Mutations in a 72-residue minibinder against a helix-hairpin-helix protein

Target, a helix-hairpin-helix DNA-binding motif class 1 domain-containing protein from Micrococcales: MWVGAPGEDPPPGWVAGAPATGPGPDGDPGSQGAGSASAQAPTELLDLNTATQDDLEELPDVGPVTAGRILQWREEHGAFTAVAELLEVSGIGERTLEQLEPLVTVAG

Starting binder: SSPVLRRARRELRRFKREFKKYKGRFPKRQVRVLKKLERMLERAIRERDDYRAFRTLGILLRYFNESKAMLQ

Predicted starting complex, target first:
């Protein structure tokens, strides 16, 4: 179909210099209708500082052990100050952070 | 070659210059996280992974900007 180079539709989510680089409203692979993992509206992100164990377990690649580690880190450090601090949680590496970053927030 | 990778390299250079100015003022936790994100971005660029470079750059810049805002 398209080969991506000729100046037609750029890759989804590619926006050079845009301050809000969130996914497009097309809602392709990251939004399959309802955010069933959350009781909140689909446009709301899971707040790491108020999330429960059950909330965290609904995230991709986050099972009960990793969810517990996230909560433990939060208690030890008082709060998350940014989503990227998930990298300090044991069991969360680069790929997991990449998956989680669009799904979570730190509202504070 | 790739516009995404060229932008990522440019922004990484800018980040490295600015990070030096702030590194001594950030808590050690933030310095560790920023260094991990920097390495992640460097790896994505080295592997010529446009998508990962794009995403990691966004995460790095967001965290860096938030870290700076907490100093002000």
């Amino acid at each position: 179909m398209w080969v991506g180079a000729p100046g037609e539709d750029p890759p989804p989510g590619w926006v050079a210099g845009a301050p809000a680089t969130g996914p497009g409203p097309d809602g392709d692979p990251g939004s399959q209708g309802a955010g069933s993992a959350s009781a909140q509206a689909p446009t709301e992100l899971l707040d790491l500082n108020t999330a429960t164990q059950d909330d965290l377990e609904e995230l991709p690649d986050v099972g009960p052990v990793t969810a517990g580690r996230i909560l433990q880190w939060r208690e030890e450090h008082g709060a998350f100050t940014a989503v990227a601090e998930l990298l300090e949680v044991s069991g969360i590496g680069e790929r997991t952070l990449e998956q989680l970053e669009p799904l979570v927030t730190v509202a504070g | 070659s790739s516009p995404v990778l060229r932008r990522a390299r440019r922004e990484l250079r800018r980040f490295k210059r600015e990070f030096k100015k702030y590194k001594g003022r950030f808590p050690k936790r933030q310095v560790r996280v920023l260094k991990k994100l920097e390495r992640m971005l460097e790896r994505a660029i080295r592997e010529r992974d446009d998508y990962r470079a794009f995403r990691t750059l966004g995460i790095l810049l967001r965290y860096f900007n938030e870290s700076k805002a907490m100093l002000q």

The site was a mostly helical, acidic surface of the target. Glu85, Glu88, Glu94, Glu98 and Glu101 lay alongside nonpolar Ala82, Ala84, Leu87 and Leu97, with Trp73, His77 and Thr81 nearby. The binder faced it with helices 2 and 3. All structures and binding effects described here were computed, and none is an experimental finding. Each candidate was made from, and compared with, the baseline, the best design up to that point.

Introducing Phe54 to Leu in binder helix 3 was predicted to leave binding about the same. Neither side chain made steady contact with the target, and Phe54 was kept.

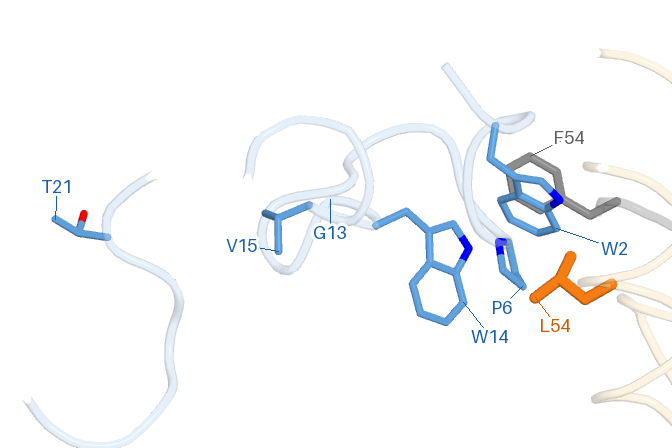
Phe54 to Leu, with the old side chain in gray, the new one in orange and target residues, including Trp2 and Trp14, in blue. Throughout, dashed lines are the polar contacts of just the one model drawn; only those that persist from model to model count as bonds in the text.

The predicted effect of Val33 to Lys, in helix 2, was strongly detrimental. The valine had rested against target Ala84, Glu85 and Glu88. The candidate could not be placed reliably, so its contacts were unknown, but a long, charged side chain may have fitted poorly despite the neighboring glutamates.

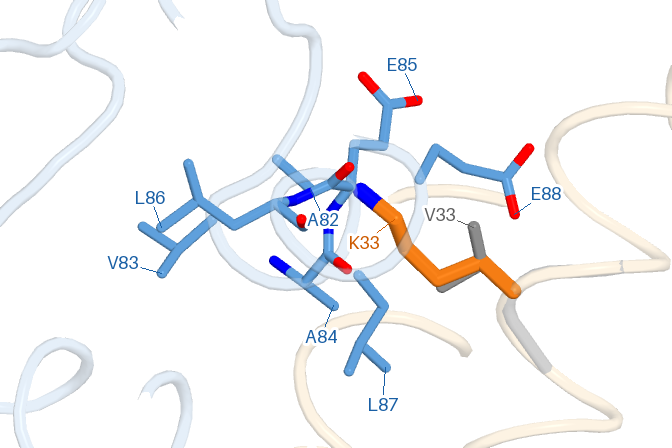
Val33 to Lys, laid onto the baseline pose, with target Ala84, Glu85 and Glu88.

Against the baseline, Val4 to Trp in helix 1 was predicted to give an essentially unchanged binder. Neither residue engaged the target steadily. The pose shifted, bringing binder Leu37 onto target Ala84 and binder Met40 onto target Leu97, while binder Tyr63 left Ala84. Val4 was retained.

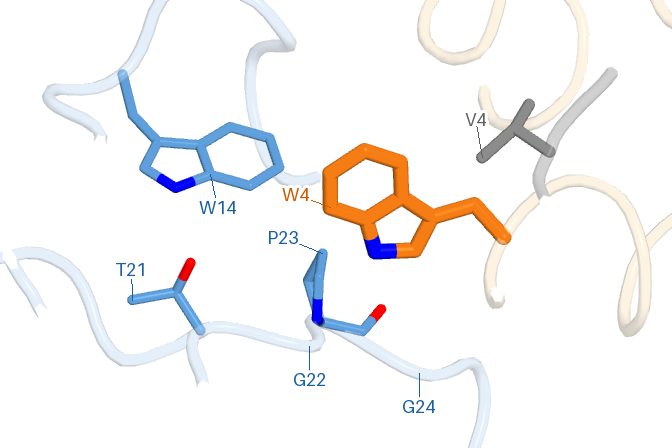
Val4 to Trp, with target Trp14, Thr21 and Pro23.

If Val33 was mutated to Phe, binding was expected to weaken greatly. No dependable pose emerged to show what replaced the valine's packing. Since a nonpolar ring fared poorly as lysine had, limited room beside target Ala84 was a plausible common cause.

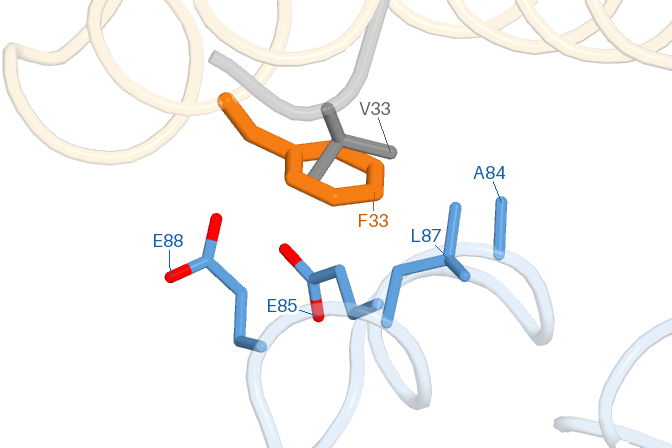
Val33 to Phe, with target Ala84, Glu85, Leu87 and Glu88.

Introducing Lys36 to Trp in helix 2 sharply lowered predicted binding. The lysine had lain against target Leu87, hydrogen-bonded to its backbone and formed a salt bridge with Glu88. The candidate's placement was uncertain, but a bulky, neutral indole probably could not reproduce that combination. The starting design remained the baseline.

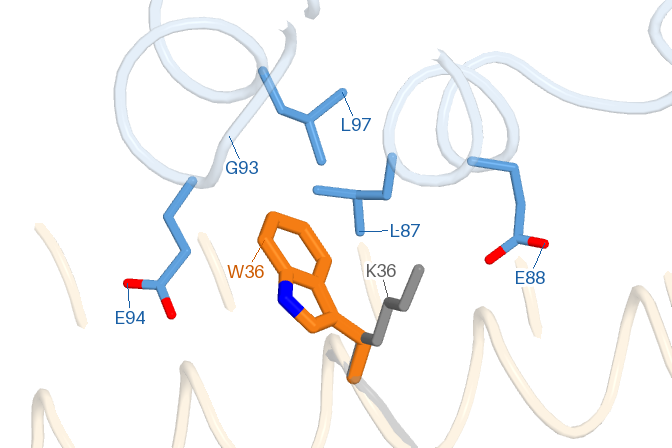
Lys36 to Trp, laid onto the baseline pose, with target Leu87, Glu88 and Glu94.

The computed effect of Arg29 to Tyr, in helix 2, was strongly favorable. The arginine had contacted target Trp73 and formed a salt bridge with Glu85. Tyrosine gave up that bridge but packed against Trp73, His77, Glu85 and Glu88, suggesting that broad contact by a ring was worth more here than a charge pair. Elsewhere, binder Leu37 reached target Ala84, while binder Val33, Met40 and Arg62 lost their respective interactions with target Glu85, Leu87 and Glu101. This candidate became the baseline.

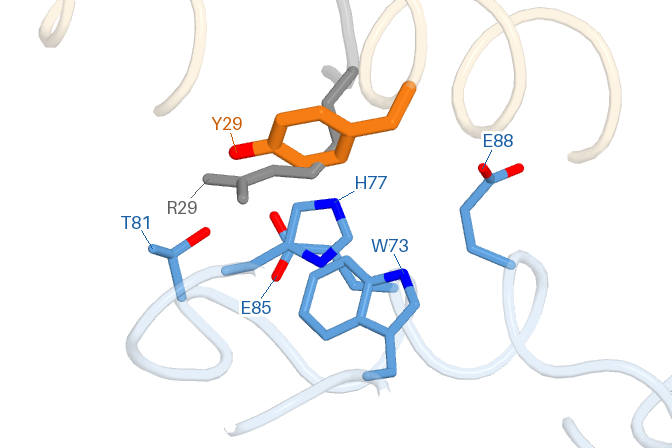
Arg29 to Tyr, with target Trp73, His77, Glu85 and Glu88.

Against that baseline, Ile59 to Met in helix 3 was predicted to make a better binder. The isoleucine had by then packed only against target Glu101, whereas methionine also reached Leu97, perhaps because its longer, unbranched chain could extend to the nonpolar surface. Binder Lys36 lost its salt bridge with target Glu88. Met59 was carried forward.

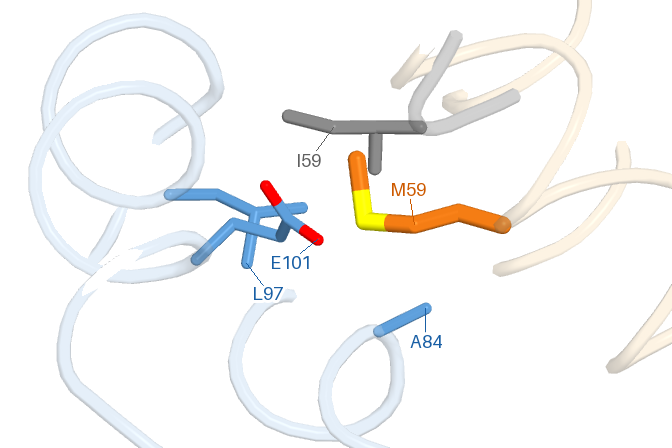
Ile59 to Met, with target Ala84, Leu97 and Glu101.

When Glu66 to Ile was introduced in helix 3, modelled binding improved. The glutamate had only grazed target loop residues Thr81 and Ala82; the isoleucine settled against Thr81 in a shifted pose. Both the added packing and the removal of a negative charge near an acidic target may have helped. Ile66 joined the baseline.

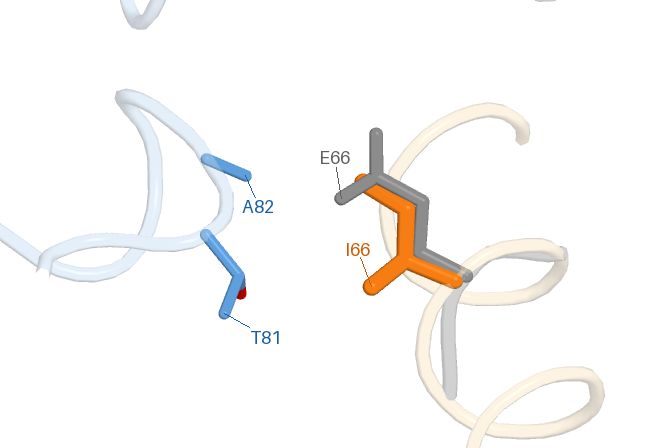
Glu66 to Ile, with the old binder laid onto the new pose beside target Thr81 and Ala82.

Introducing Arg7 to Phe in helix 1 left predicted binding largely intact. Although the pose moved, neither residue held a lasting contact with the target, and the mutation was not adopted.

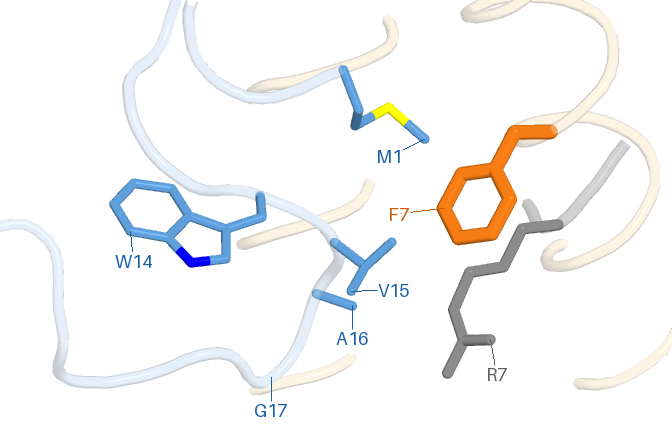
Arg7 to Phe, with target Met1, Trp14 and Val15.

The effect of Tyr63 to Arg, in helix 3, on computed binding was highly detrimental. The tyrosine had packed against target Ala82 and Glu85 and hydrogen-bonded to Glu85. In an altered pose, arginine made a salt bridge with Glu85 and a hydrogen bond to Thr81. These polar links apparently did not compensate for the ring's packing, and Tyr63 stayed.

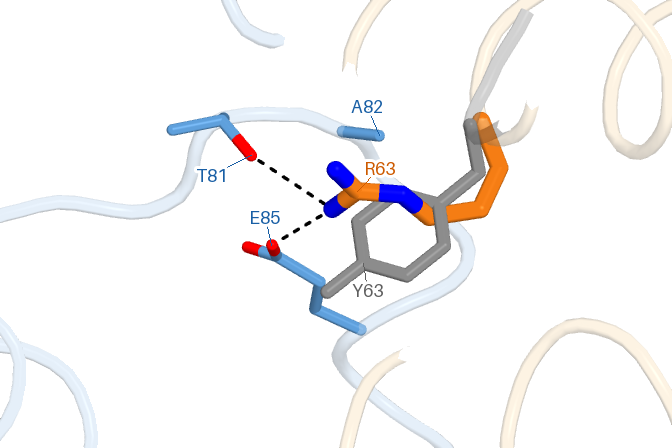
Tyr63 to Arg, with target Thr81, Ala82 and Glu85.

Relative to the baseline, Met59 to Glu was predicted to yield a far poorer binder. Packing against target Leu97 and Glu101 gave way to a negative charge close to Glu101. The pose shifted, and binder Met40 came away from target Leu97 and Glu98. Repulsion and lost nonpolar contact probably both contributed, and Met59 was kept.

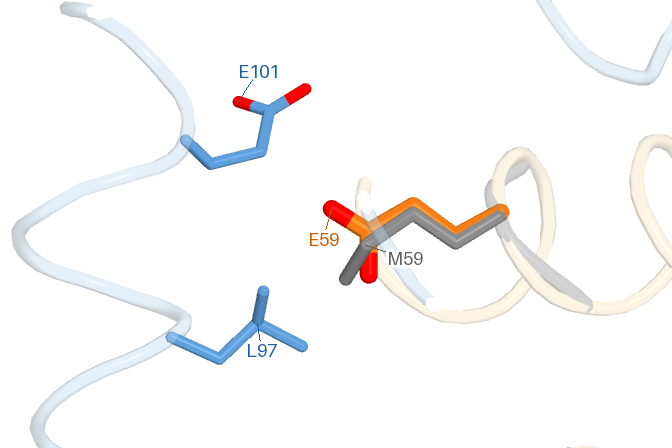
Met59 to Glu, with the old binder laid onto the new pose beside target Leu97 and Glu101.

If Tyr63 was mutated to Lys, binding was expected to weaken markedly. A salt bridge with target Glu85 replaced the tyrosine's packing and hydrogen bond. Binder Lys36 regained its bridge with target Glu88, while binder Arg39 lost one with target Glu94. As with arginine, complementary charge seemed a poor substitute for the ring, and the candidate was set aside.

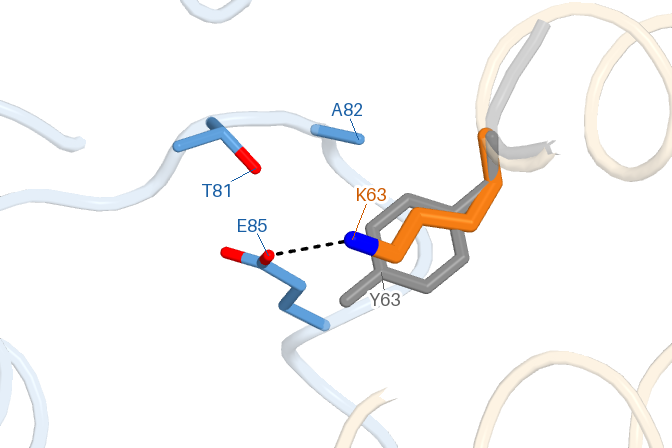
Tyr63 to Lys, with target Thr81, Ala82 and Glu85.

Introducing Arg39 to His in helix 2 made little difference to modelled binding. The salt bridge with target Glu94 dwindled to a glancing contact, while the pose shifted and binder Met40 met target Leu87. Either the bridge contributed little or the new packing offset its loss. Arg39 was retained.

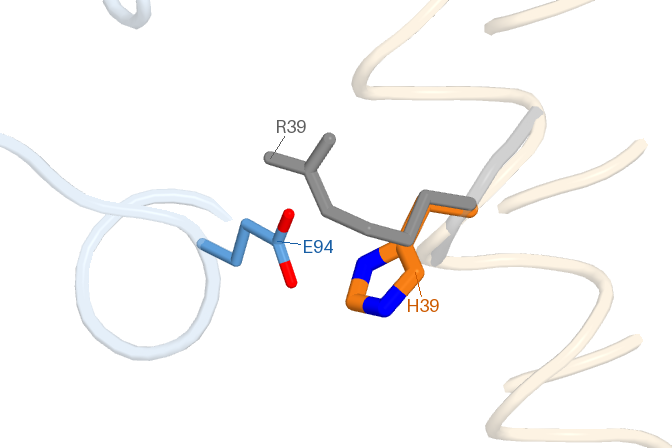
Arg39 to His, with target Glu94.

The predicted effect of Met70 to Asn, near the end of helix 3, was about neutral. The pose changed, but neither side chain touched the target consistently, and the baseline stood.

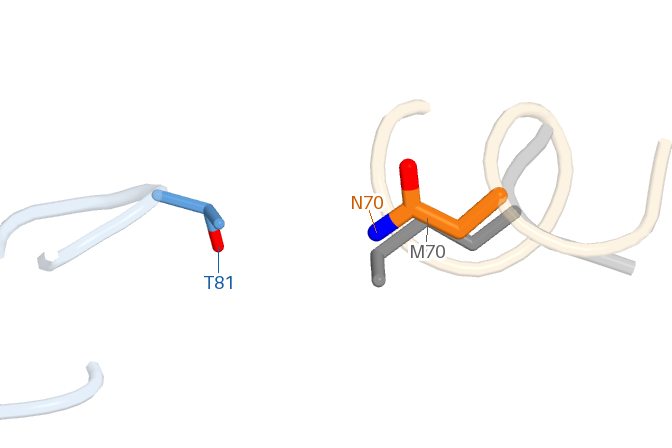
Met70 to Asn, with target Thr81.

Against the baseline, Tyr63 to His was predicted to leave a much poorer binder. Histidine still packed against target Ala82 and Glu85 but lacked the hydrogen bond to Glu85. Together with the arginine and lysine results, this suggested that the position needed both the ring's packing and the reach of the tyrosine hydroxyl.

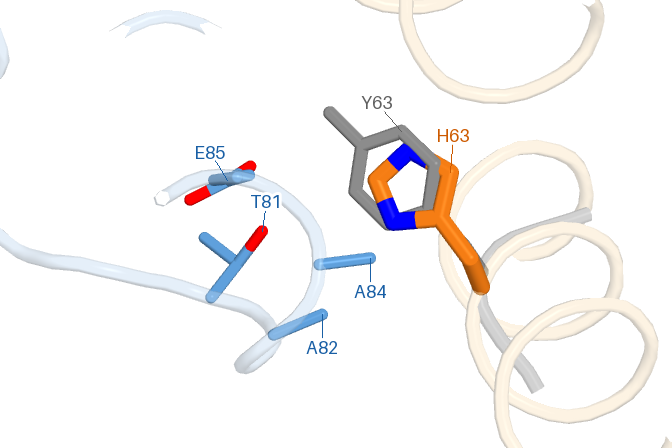
Tyr63 to His, with target Ala82, Ala84 and Glu85.

With Leu61 mutated to Met in helix 3, binding was expected to stay about the same. The position had no stable target contact before or after, and Leu61 was kept.

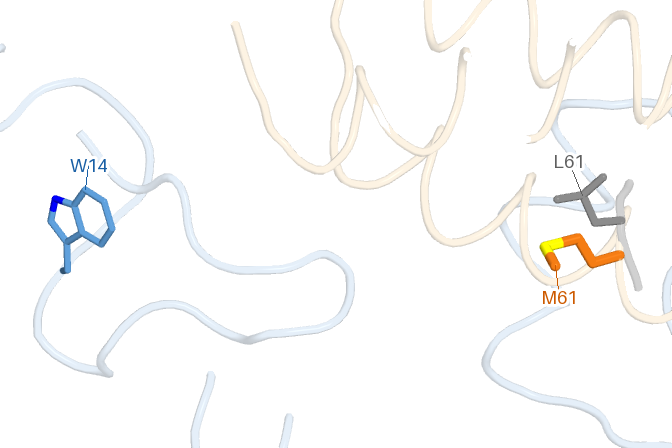
Leu61 to Met, with target Trp14.

The best design overall carried Arg29 to Tyr, Ile59 to Met and Glu66 to Ile. It was predicted to bind far better than the starting binder, and its interface was modelled with confidence.

Final binder: SSPVLRRARRELRRFKREFKKYKGRFPKYQVRVLKKLERMLERAIRERDDYRAFRTLGMLLRYFNISKAMLQ

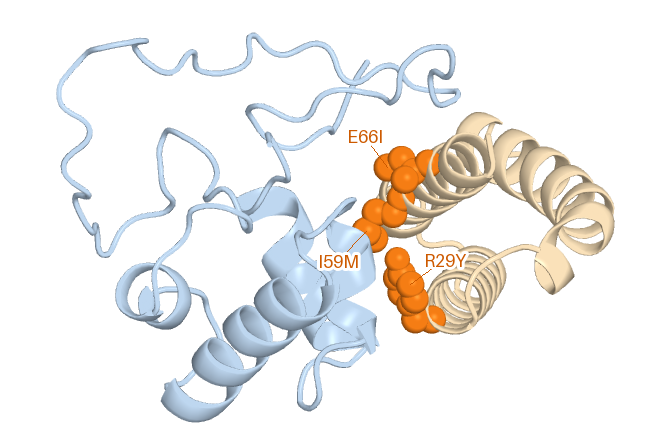
The final complex, with the target in pale blue, the binder in pale orange and side chains that differ from the start as orange spheres.

Taken together, the predictions favored a binder that met this acidic target with close packing as well as positive charge. On helix 2, they favored an aromatic Tyr29 against target Trp73 and His77, a compact Val33 against Ala84, and a slender Lys36 reaching the Leu87 backbone. On helix 3, they favored a flexible, nonpolar Met59 against target Leu97, Tyr63 packed against and hydrogen-bonded to Glu85, and a nonpolar Ile66 beside Thr81. Binder Leu37 and Met40 added packing, and Arg32, Arg43, Arg52 and Arg55 paired with target glutamates, although none of these was varied.

The mutations tried at binder positions 4, 7, 39, 54, 61 and 70 mattered little. The predictions disfavored large side chains at 33, tryptophan at 36, negative charge at 59, and replacements for Tyr63 that offered only polar links or only packing.